# Substitutions in a minibinder against a histidine triad domain protein

The target is a histidine triad domain protein from Amygdalobacter.

Target sequence: MQVDDCLFCKMARNEIAVDKVYENDELFVINDIHPKAEVHQLIIFKEHYVNFMDPAISTQAGLQGLQALVNALPVLVEKDNLAKRGFRLVQNNGENAGQSVMHIHFHFLSDPKYRDQL

Starting binder sequence: SLSEEELEQKRIKEALAFYEKNDSEEGLRYILSLKKGEKTIDFKNMSPKERLALYLEVLKDVKF

Structure prediction before any mutation:
Amino acid sequence: MQVDDCLFCKMARNEIAVDKVYENDELFVINDIHPKAEVHQLIIFKEHYVNFMDPAISTQAGLQGLQALVNALPVLVEKDNLAKRGFRLVQNNGENAGQSVMHIHFHFLSDPKYRDQL
Amino acid sequence: SLSEEELEQKRIKEALAFYEKNDSEEGLRYILSLKKGEKTIDFKNMSPKERLALYLEVLKDVKF
């Protein structure tokens, strides 16, 4: 389900144009407009779930999105040659935890500085 | 690791790319929705220079 006022829904419908560096039937990936790391991408579900507290995420449709996320990670790792360095996957749930767009998305991050940092 | 200046240059590049793809009424409406306060603006009454300045001003503080 998509929402008319949601930025990421508009991107999924191509109403807001973005460079999608990866895309499949369930999700798309863009560069974060405010990168905080050498690699900072957003993995965005095409279906609108607010975050992991959305009851719809545990349905068959939501689980297909999660499977697509898992399948996309090796592709993103290979694309930026991250097998040795590794990456972090951060998903924020709620405004006070850092979620600014209320449409489920995952920060895909890689930076040498993360070695000793949580 | 990128320095803060290098990250800032990367941010500016992404903001310009966003502006170039979305210099339209839909894009302008989105940009104005991120800016607190006045949200009424007429796309046809803004010059390209004015629109670019607005996109850069708003997008420098955006977080996803």

Every structure and binding outcome described here is a computational prediction, not a measurement.

## 1. What does L2Y/R29K do to the starting binder?

Prediction: The candidate comes out ahead and becomes the incumbent, the design that subsequent candidates build on and are compared with.

In the binder's opening loop, Y2 rests against the target's E38, as leucine did. Position 29, in helix 2, makes no steady contact with either side chain. Elsewhere, binder E14 gains a hydrogen bond and packing with target N31. Neither substitution can be credited separately.

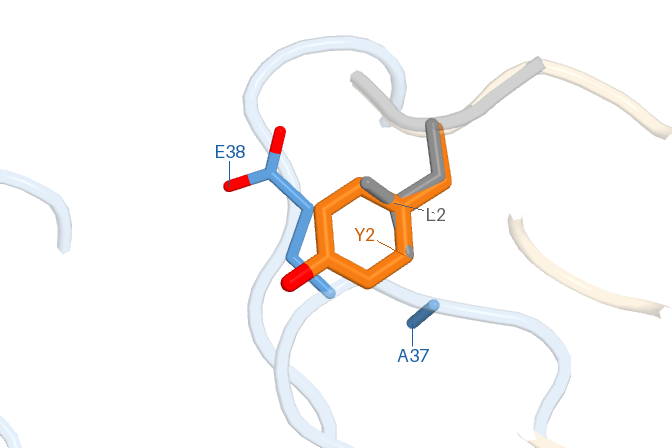
L2Y near target A37 and E38, with the old side chain gray, the new one orange and target residues blue. Dashes in these pictures mark polar contacts in a single prediction; some don't hold up in repeat predictions, and the text doesn't count them.

## 2. How does L7R fare?

Prediction: The modelled interaction gets much weaker, and the binder keeps L7.

This helix 1 leucine lies against the target's K36 and A37. Arginine gives up that packing and brings a positive charge near target K113, so repulsion is a plausible cause. Binder S1 also loses its hydrogen bonds to target E38 and D111.

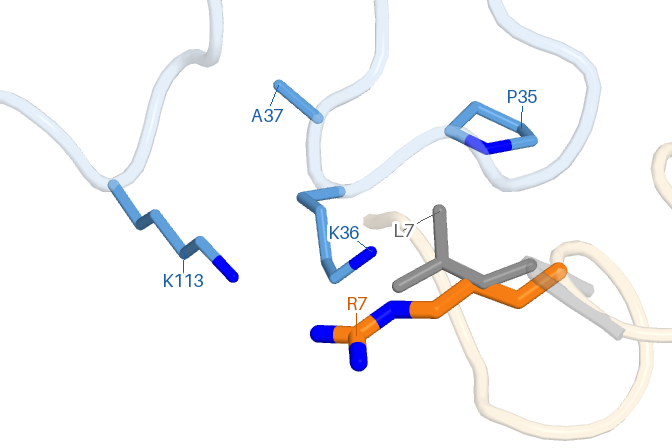
L7R with target P35, K36, A37 and K113.

## 3. What happens with K63N/F64D?

Prediction: The effect is strongly negative, and the incumbent stays.

Both positions are in the binder's tail. K63 only grazes target S100 and V101, while F64 sits among the target's hydrophobic L7, F8, M11, I30, I33 and L42. The candidate has no reliable bound arrangement to inspect. Charged aspartate would suit that greasy pocket poorly, making F64D the likelier culprit, though it is not tested alone.

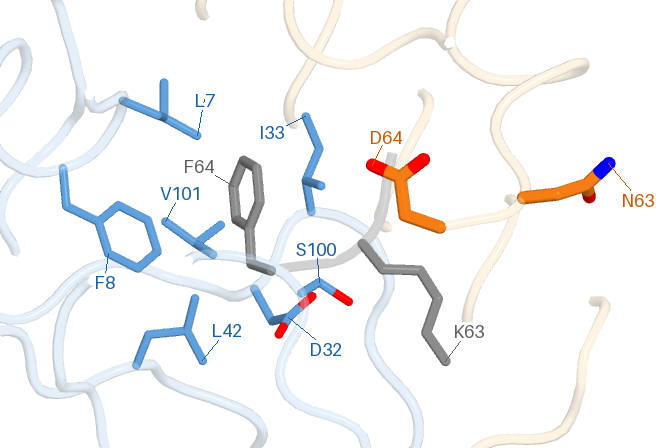
K63N/F64D laid onto the earlier design's pose, with target L7, F8, I33, L42, S100 and V101.

## 4. What is the effect of E14N?

Prediction: E14N is expected to help, and it joins the incumbent.

Glutamate at this helix 1 position hydrogen-bonds to target N31 and packs against N31 and I33. Asparagine keeps the I33 contact but hydrogen-bonds to the backbone of target D32 and I33 instead. A short, neutral amide can both donate and accept hydrogen bonds, which probably suits this stretch of loop backbone.

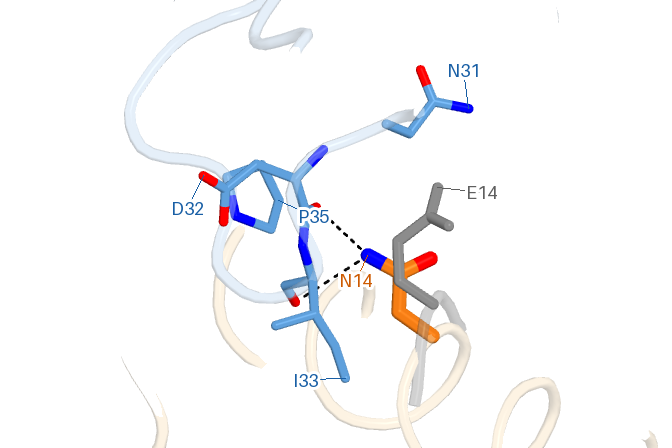
E14N beside target N31, D32, I33 and P35.

## 5. How does L7M/V62F compare?

Prediction: This candidate falls far behind, and neither substitution is kept.

Methionine extends the binder's contact from target K36 to P35 and A37 as well. In the tail, V62 has a backbone hydrogen bond to target H34, which F62 trades for packing against target L7. Losing that bond may matter, but the pair cannot be separated. Extra packing evidently does not guarantee a better prediction.

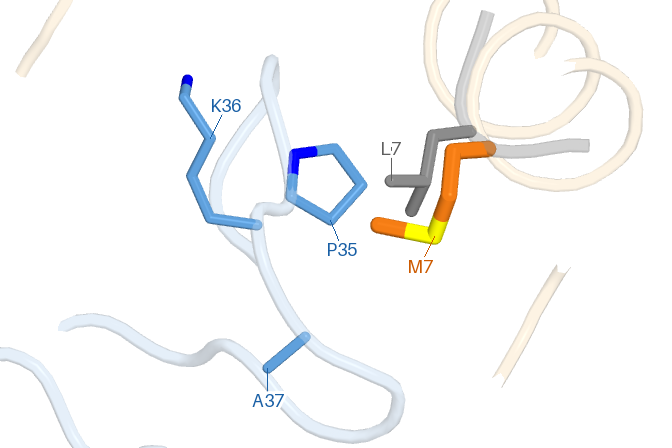
L7M with target P35, K36 and A37.

## 6. What does N14K do?

Prediction: Binding is expected to suffer greatly, so N14 stays.

Asparagine's hydrogen bonds to the backbone of target D32 and I33 depend on a compact amide. With lysine, the binder finds no dependable placement on the target. Since glutamate also trails asparagine here, a reasonable inference is that long, charged side chains fit this site less well.

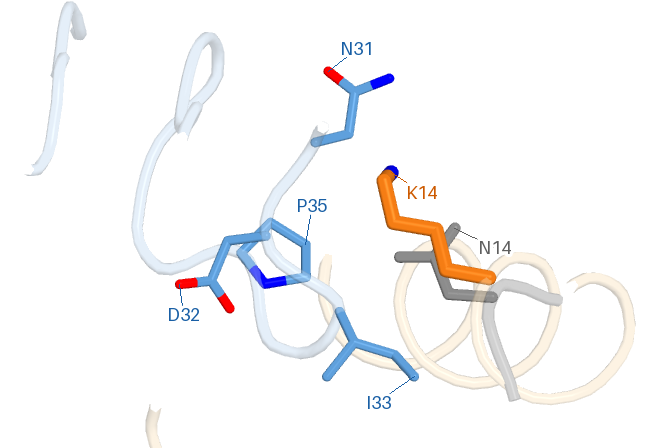
N14K with target N31, D32, I33 and P35.

## 7. What comes of S1K/N22W?

Prediction: The candidate comes out well behind and is dropped.

At the start of the binder, S1 hydrogen-bonds through its backbone to target E38 and also bonds to D111. In helix 1, N22 lies against target A17 and hydrogen-bonds to its backbone. Both small polar residues become much larger, and the resulting complex is too uncertain to show which is responsible.

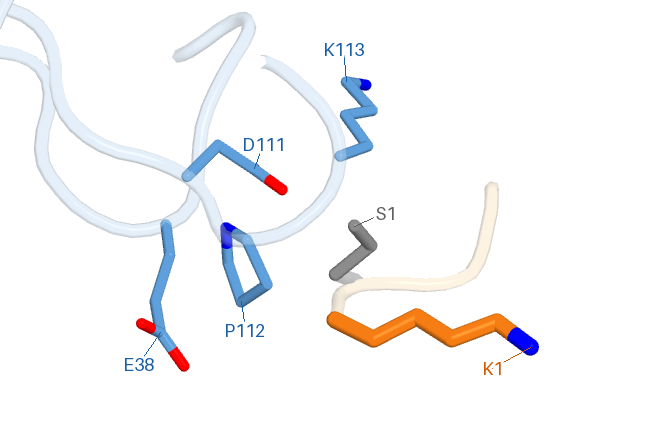
S1K with target E38, D111, P112 and K113.

## 8. What about N22Y alone?

Prediction: The effect is again strongly negative, and the binder keeps N22.

No trustworthy bound structure emerges. Tyrosine may be too bulky to reproduce asparagine's close approach to the backbone of target A17. This suggests that tryptophan could have been enough to undermine the previous candidate, though it does not clear S1K.

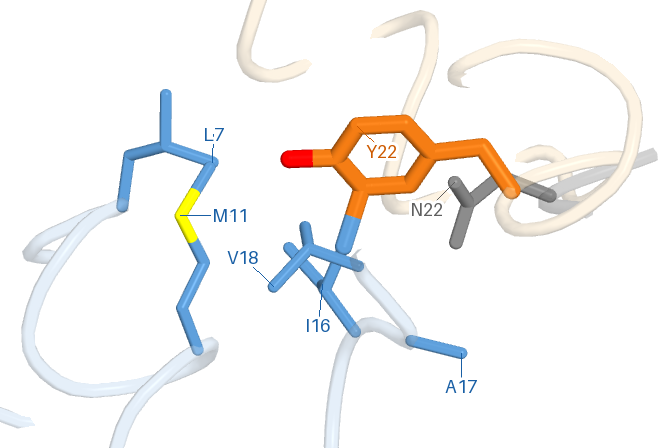
N22Y with target L7, M11, I16, A17 and V18.

## 9. Does K60A make a difference?

Prediction: The modelled interaction is essentially unchanged, and the incumbent retains K60.

This helix 3 residue hydrogen-bonds to target H34 through its own backbone. Alanine preserves that bond, so the lysine side chain and its charge appear dispensable.

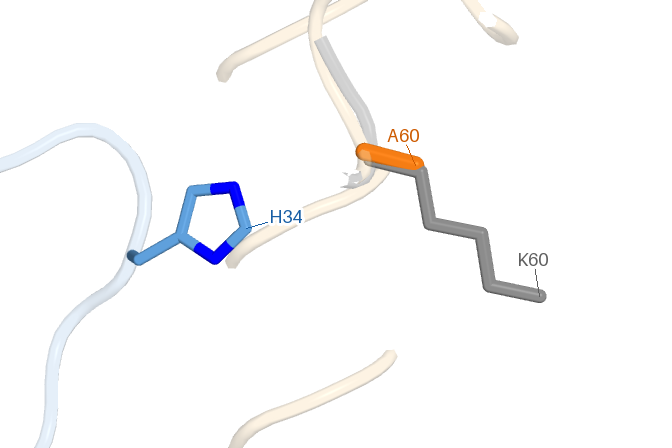
K60A next to target H34.

## 10. Where does Y2L/K13E land?

Prediction: It lands behind the incumbent and is set aside.

The binder's position 2 returns to leucine and still touches target E38. Position 13, in helix 1, has no steady target contact before or after its charge is reversed. Binder S1 even gains a hydrogen bond to the backbone of target K113, so the contacts do not explain the decline. The result is compatible with a preference for Y2, but K13E could equally be responsible.

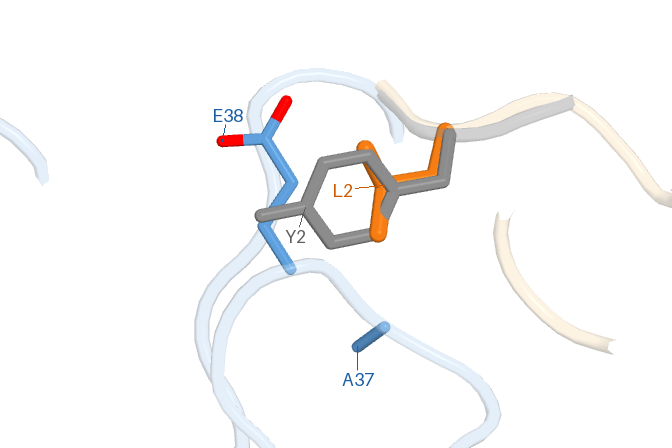
Y2L with target A37 and E38.

## 11. How does Y30E/K63Q fare?

Prediction: The modelled interaction gets weaker, and both substitutions are discarded.

Y30, in the binder's helix 2, covers target L7 and I16. Glutamate keeps the I16 contact and forms a salt bridge with target K10, but it leaves L7 and sits near the negative target E15. Binder L34 picks up contact with target L7, while Q63 skims target S100 and V101 just as lysine did. The salt bridge may be poor compensation for an aromatic ring, although Y30E is not isolated.

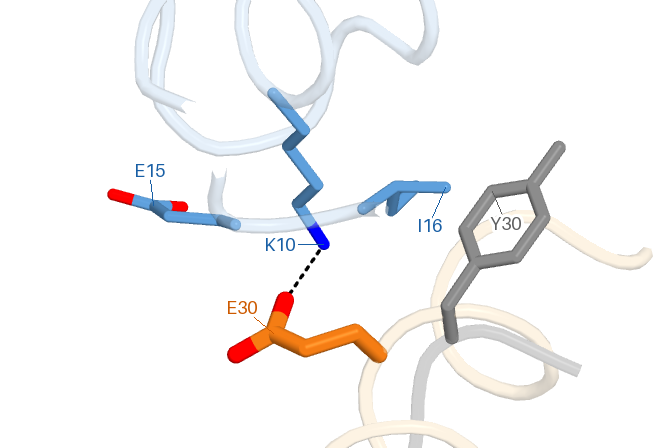
Y30E with target K10, E15 and I16, the old binder laid onto the new pose.

## 12. What does L7S do?

Prediction: L7S is expected to hurt, so leucine remains.

Serine replaces packing against target K36 with a hydrogen bond to the backbone of target P35. Binder Y2 gains contacts with both, while S1 loses its bonds to target E38 and D111. Arginine at position 7 causes the same loss, suggesting that leucine helps hold the start of the binder in place.

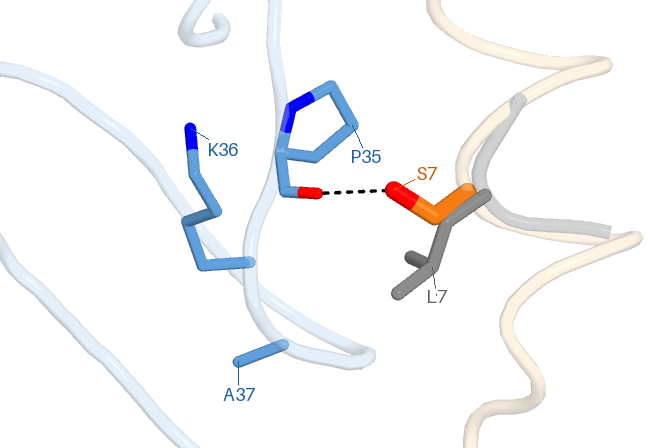
L7S with target P35, K36 and A37.

## 13. What happens with K60L?

Prediction: The effect is negative, and K60 stays.

The backbone bond from position 60 to target H34 survives, but its surroundings shift. Binder L59 loses its backbone bond to H34, N14 loses its bond to target D32, and binder K10 leaves target P35. Binder R11 gains hydrogen bonds to H34 and P35. Because alanine is tolerated, leucine's branched bulk is a likelier cause than the missing charge.

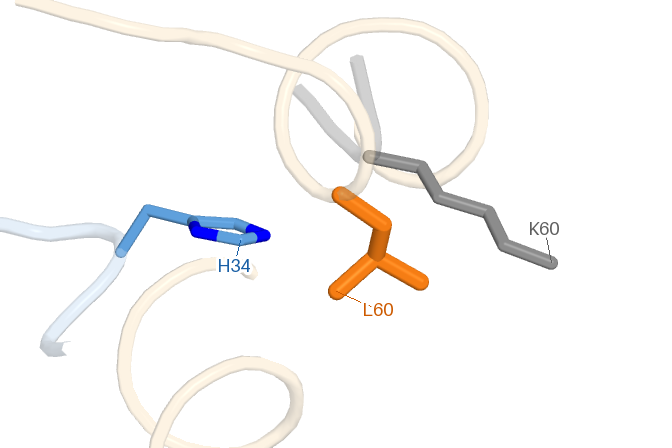
K60L next to target H34.

## 14. How does S1D/R11M compare?

Prediction: It comes out far behind, leaving the incumbent in place.

Aspartate loses serine's hydrogen bonds to target E38 and D111 and puts a negative charge beside D111. In helix 1, M11 packs against target H34 as arginine did, while binder V62 loses its backbone bond to that histidine. Repulsion at position 1 is a plausible explanation, but R11M may contribute.

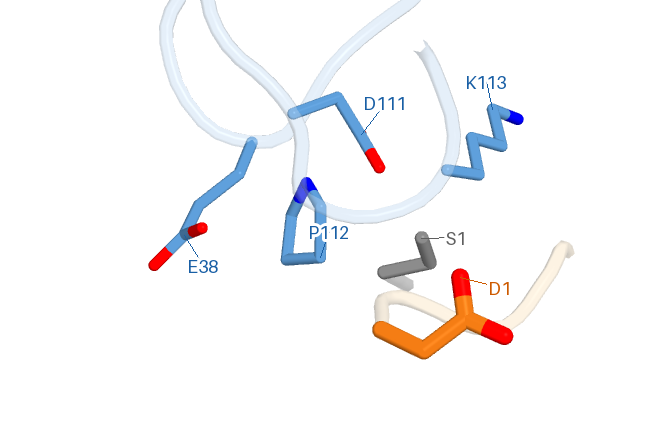
S1D with target E38, D111, P112 and K113.

## 15. What is the effect of S1Q/L7E?

Prediction: The modelled interaction weakens sharply, and neither change is carried forward.

Glutamine keeps the backbone bond to target E38 but loses the bond to D111. Glutamate only brushes target P35 and K36, forming no salt bridge with the lysine that leucine packed against. Binder Y2 gains contact with target P35 and A37. Either substitution could account for the drop, since each removes an existing interaction.

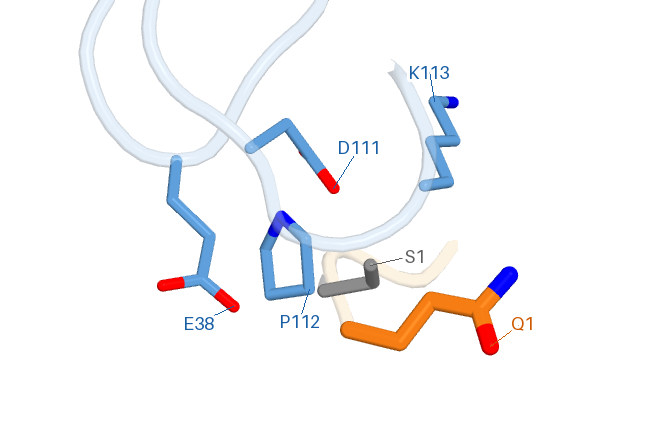
S1Q with target E38, D111, P112 and K113.

## 16. What does A15H do?

Prediction: A15H is expected to hurt considerably, and the binder keeps alanine.

In helix 1, A15 hardly reaches target I33, whereas histidine packs against it. However, binder L59, K60 and V62 all lose their backbone hydrogen bonds to target H34, and binder R11 bonds to H34 and P35 instead. The larger ring probably disturbs how helix 3 and the tail meet this target loop.

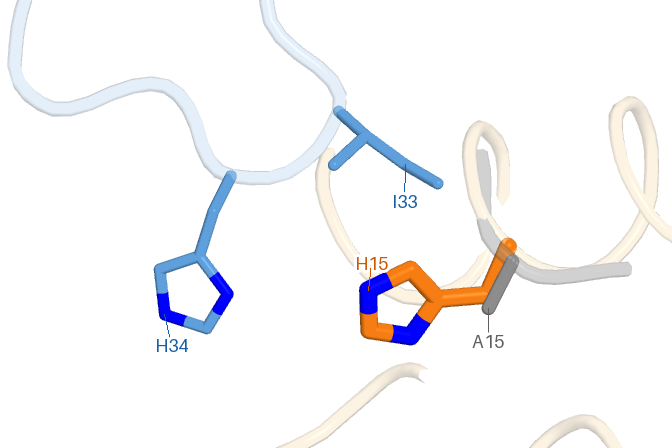
A15H beside target I33 and H34.

## 17. How does F64W fare?

Prediction: The candidate comes out far ahead and becomes the incumbent.

In the preceding incumbent, the binder's terminal phenylalanine touches target L7, F8, I33 and L42. Tryptophan keeps these contacts and also reaches M11 and I30, which phenylalanine touched in an earlier model. Its larger ring system probably fills the hydrophobic pocket more completely. The gain comes even though binder K10 leaves target P35 and binder K29 now sits near the like-charged target K10.

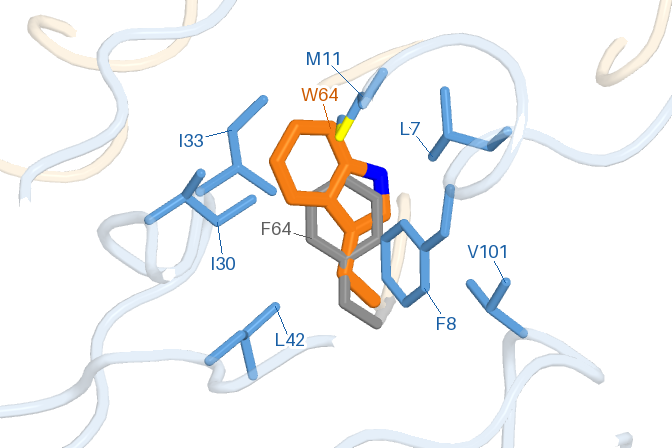
F64W among target L7, F8, M11, I30, I33, L42 and V101.

## 18. What comes of S1Q/K63P?

Prediction: The effect is strongly negative, so S1 and K63 remain.

Glutamine again keeps the bond to target E38 and loses the one to D111, this time packing against P112. Proline settles against target S100, and binder W64 gains a backbone bond to S100 but loses contact with target F8. Proline's rigid backbone may shift the tryptophan in its pocket, though the two substitutions' effects cannot be separated.

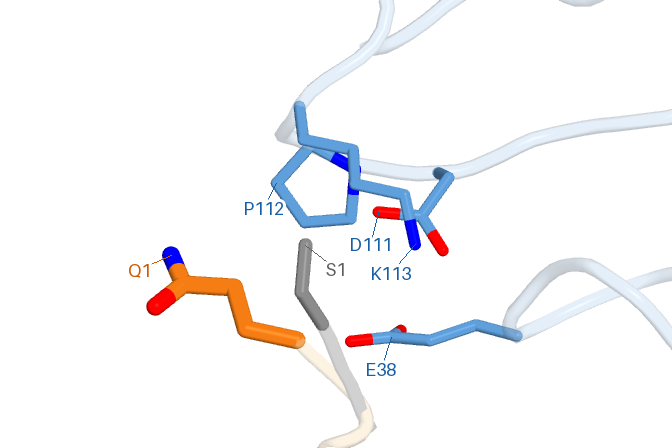
S1Q with target E38, D111, P112 and K113.

## 19. What happens with F18I?

Prediction: The modelled interaction gets weaker, and F18 is retained.

This helix 1 phenylalanine packs against target I16 and I33. Isoleucine makes only glancing contact with target A17, V18 and I33. Binder K21 gains a salt bridge with target D19, while binder E26 loses one with target K10. Hydrophobicity alone seems insufficient here, probably because isoleucine lacks the ring's reach.

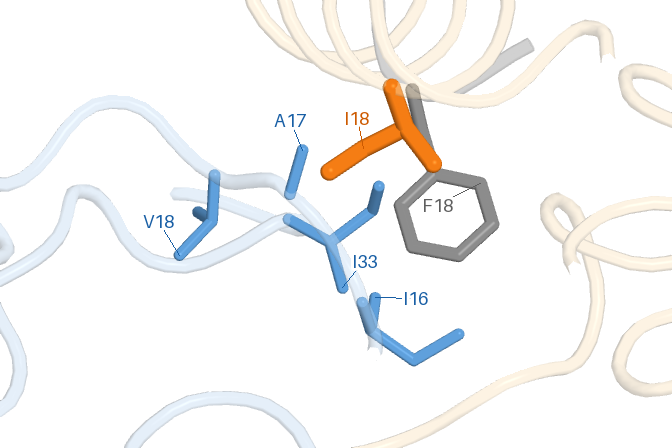
F18I with target I16, A17, V18 and I33.

## What this target wants from a binder

The best design carries L2Y/E14N/R29K/F64W. It has a confidently modelled interface and comes out far ahead of the starting binder in the prediction.

Final binder sequence: SYSEEELEQKRIKNALAFYEKNDSEEGLKYILSLKKGEKTIDFKNMSPKERLALYLEVLKDVKW

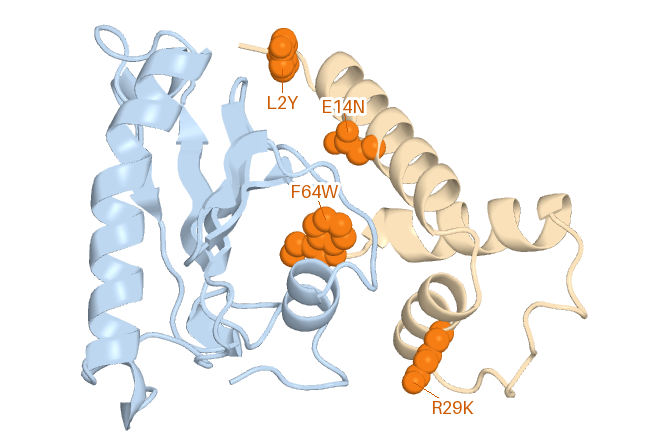
The final complex, with the target pale blue, the binder pale orange and side chains that differ from the start shown as orange spheres.

The predictions favor a large aromatic residue at binder position 64, with tryptophan the best tried for the pocket around target L7, F8, M11, I30, I33 and L42. They also favor phenylalanine at 18, against target I16 and I33, and leucine at 7, against target K36. Binder Y30, covering target L7, and Y2, beside target E38, look worth keeping, though the evidence comes from paired substitutions.

At the polar sites, the predictions favor compact, neutral side chains. Binder N14 bonds to the backbone of target D32 and I33, and N22 to that of A17. Binder S1 bonds to target E38 and D111, although it is never replaced on its own.

The predictions argue against extra bulk at binder positions 15 and 22, leucine at 60, lysine at 14 and arginine at 7. Less conclusively, they disfavor aspartate at 1 or 64 and proline at 63. Across these candidates, a new contact often fails to improve predicted binding when it comes at the cost of existing packing or backbone hydrogen bonds.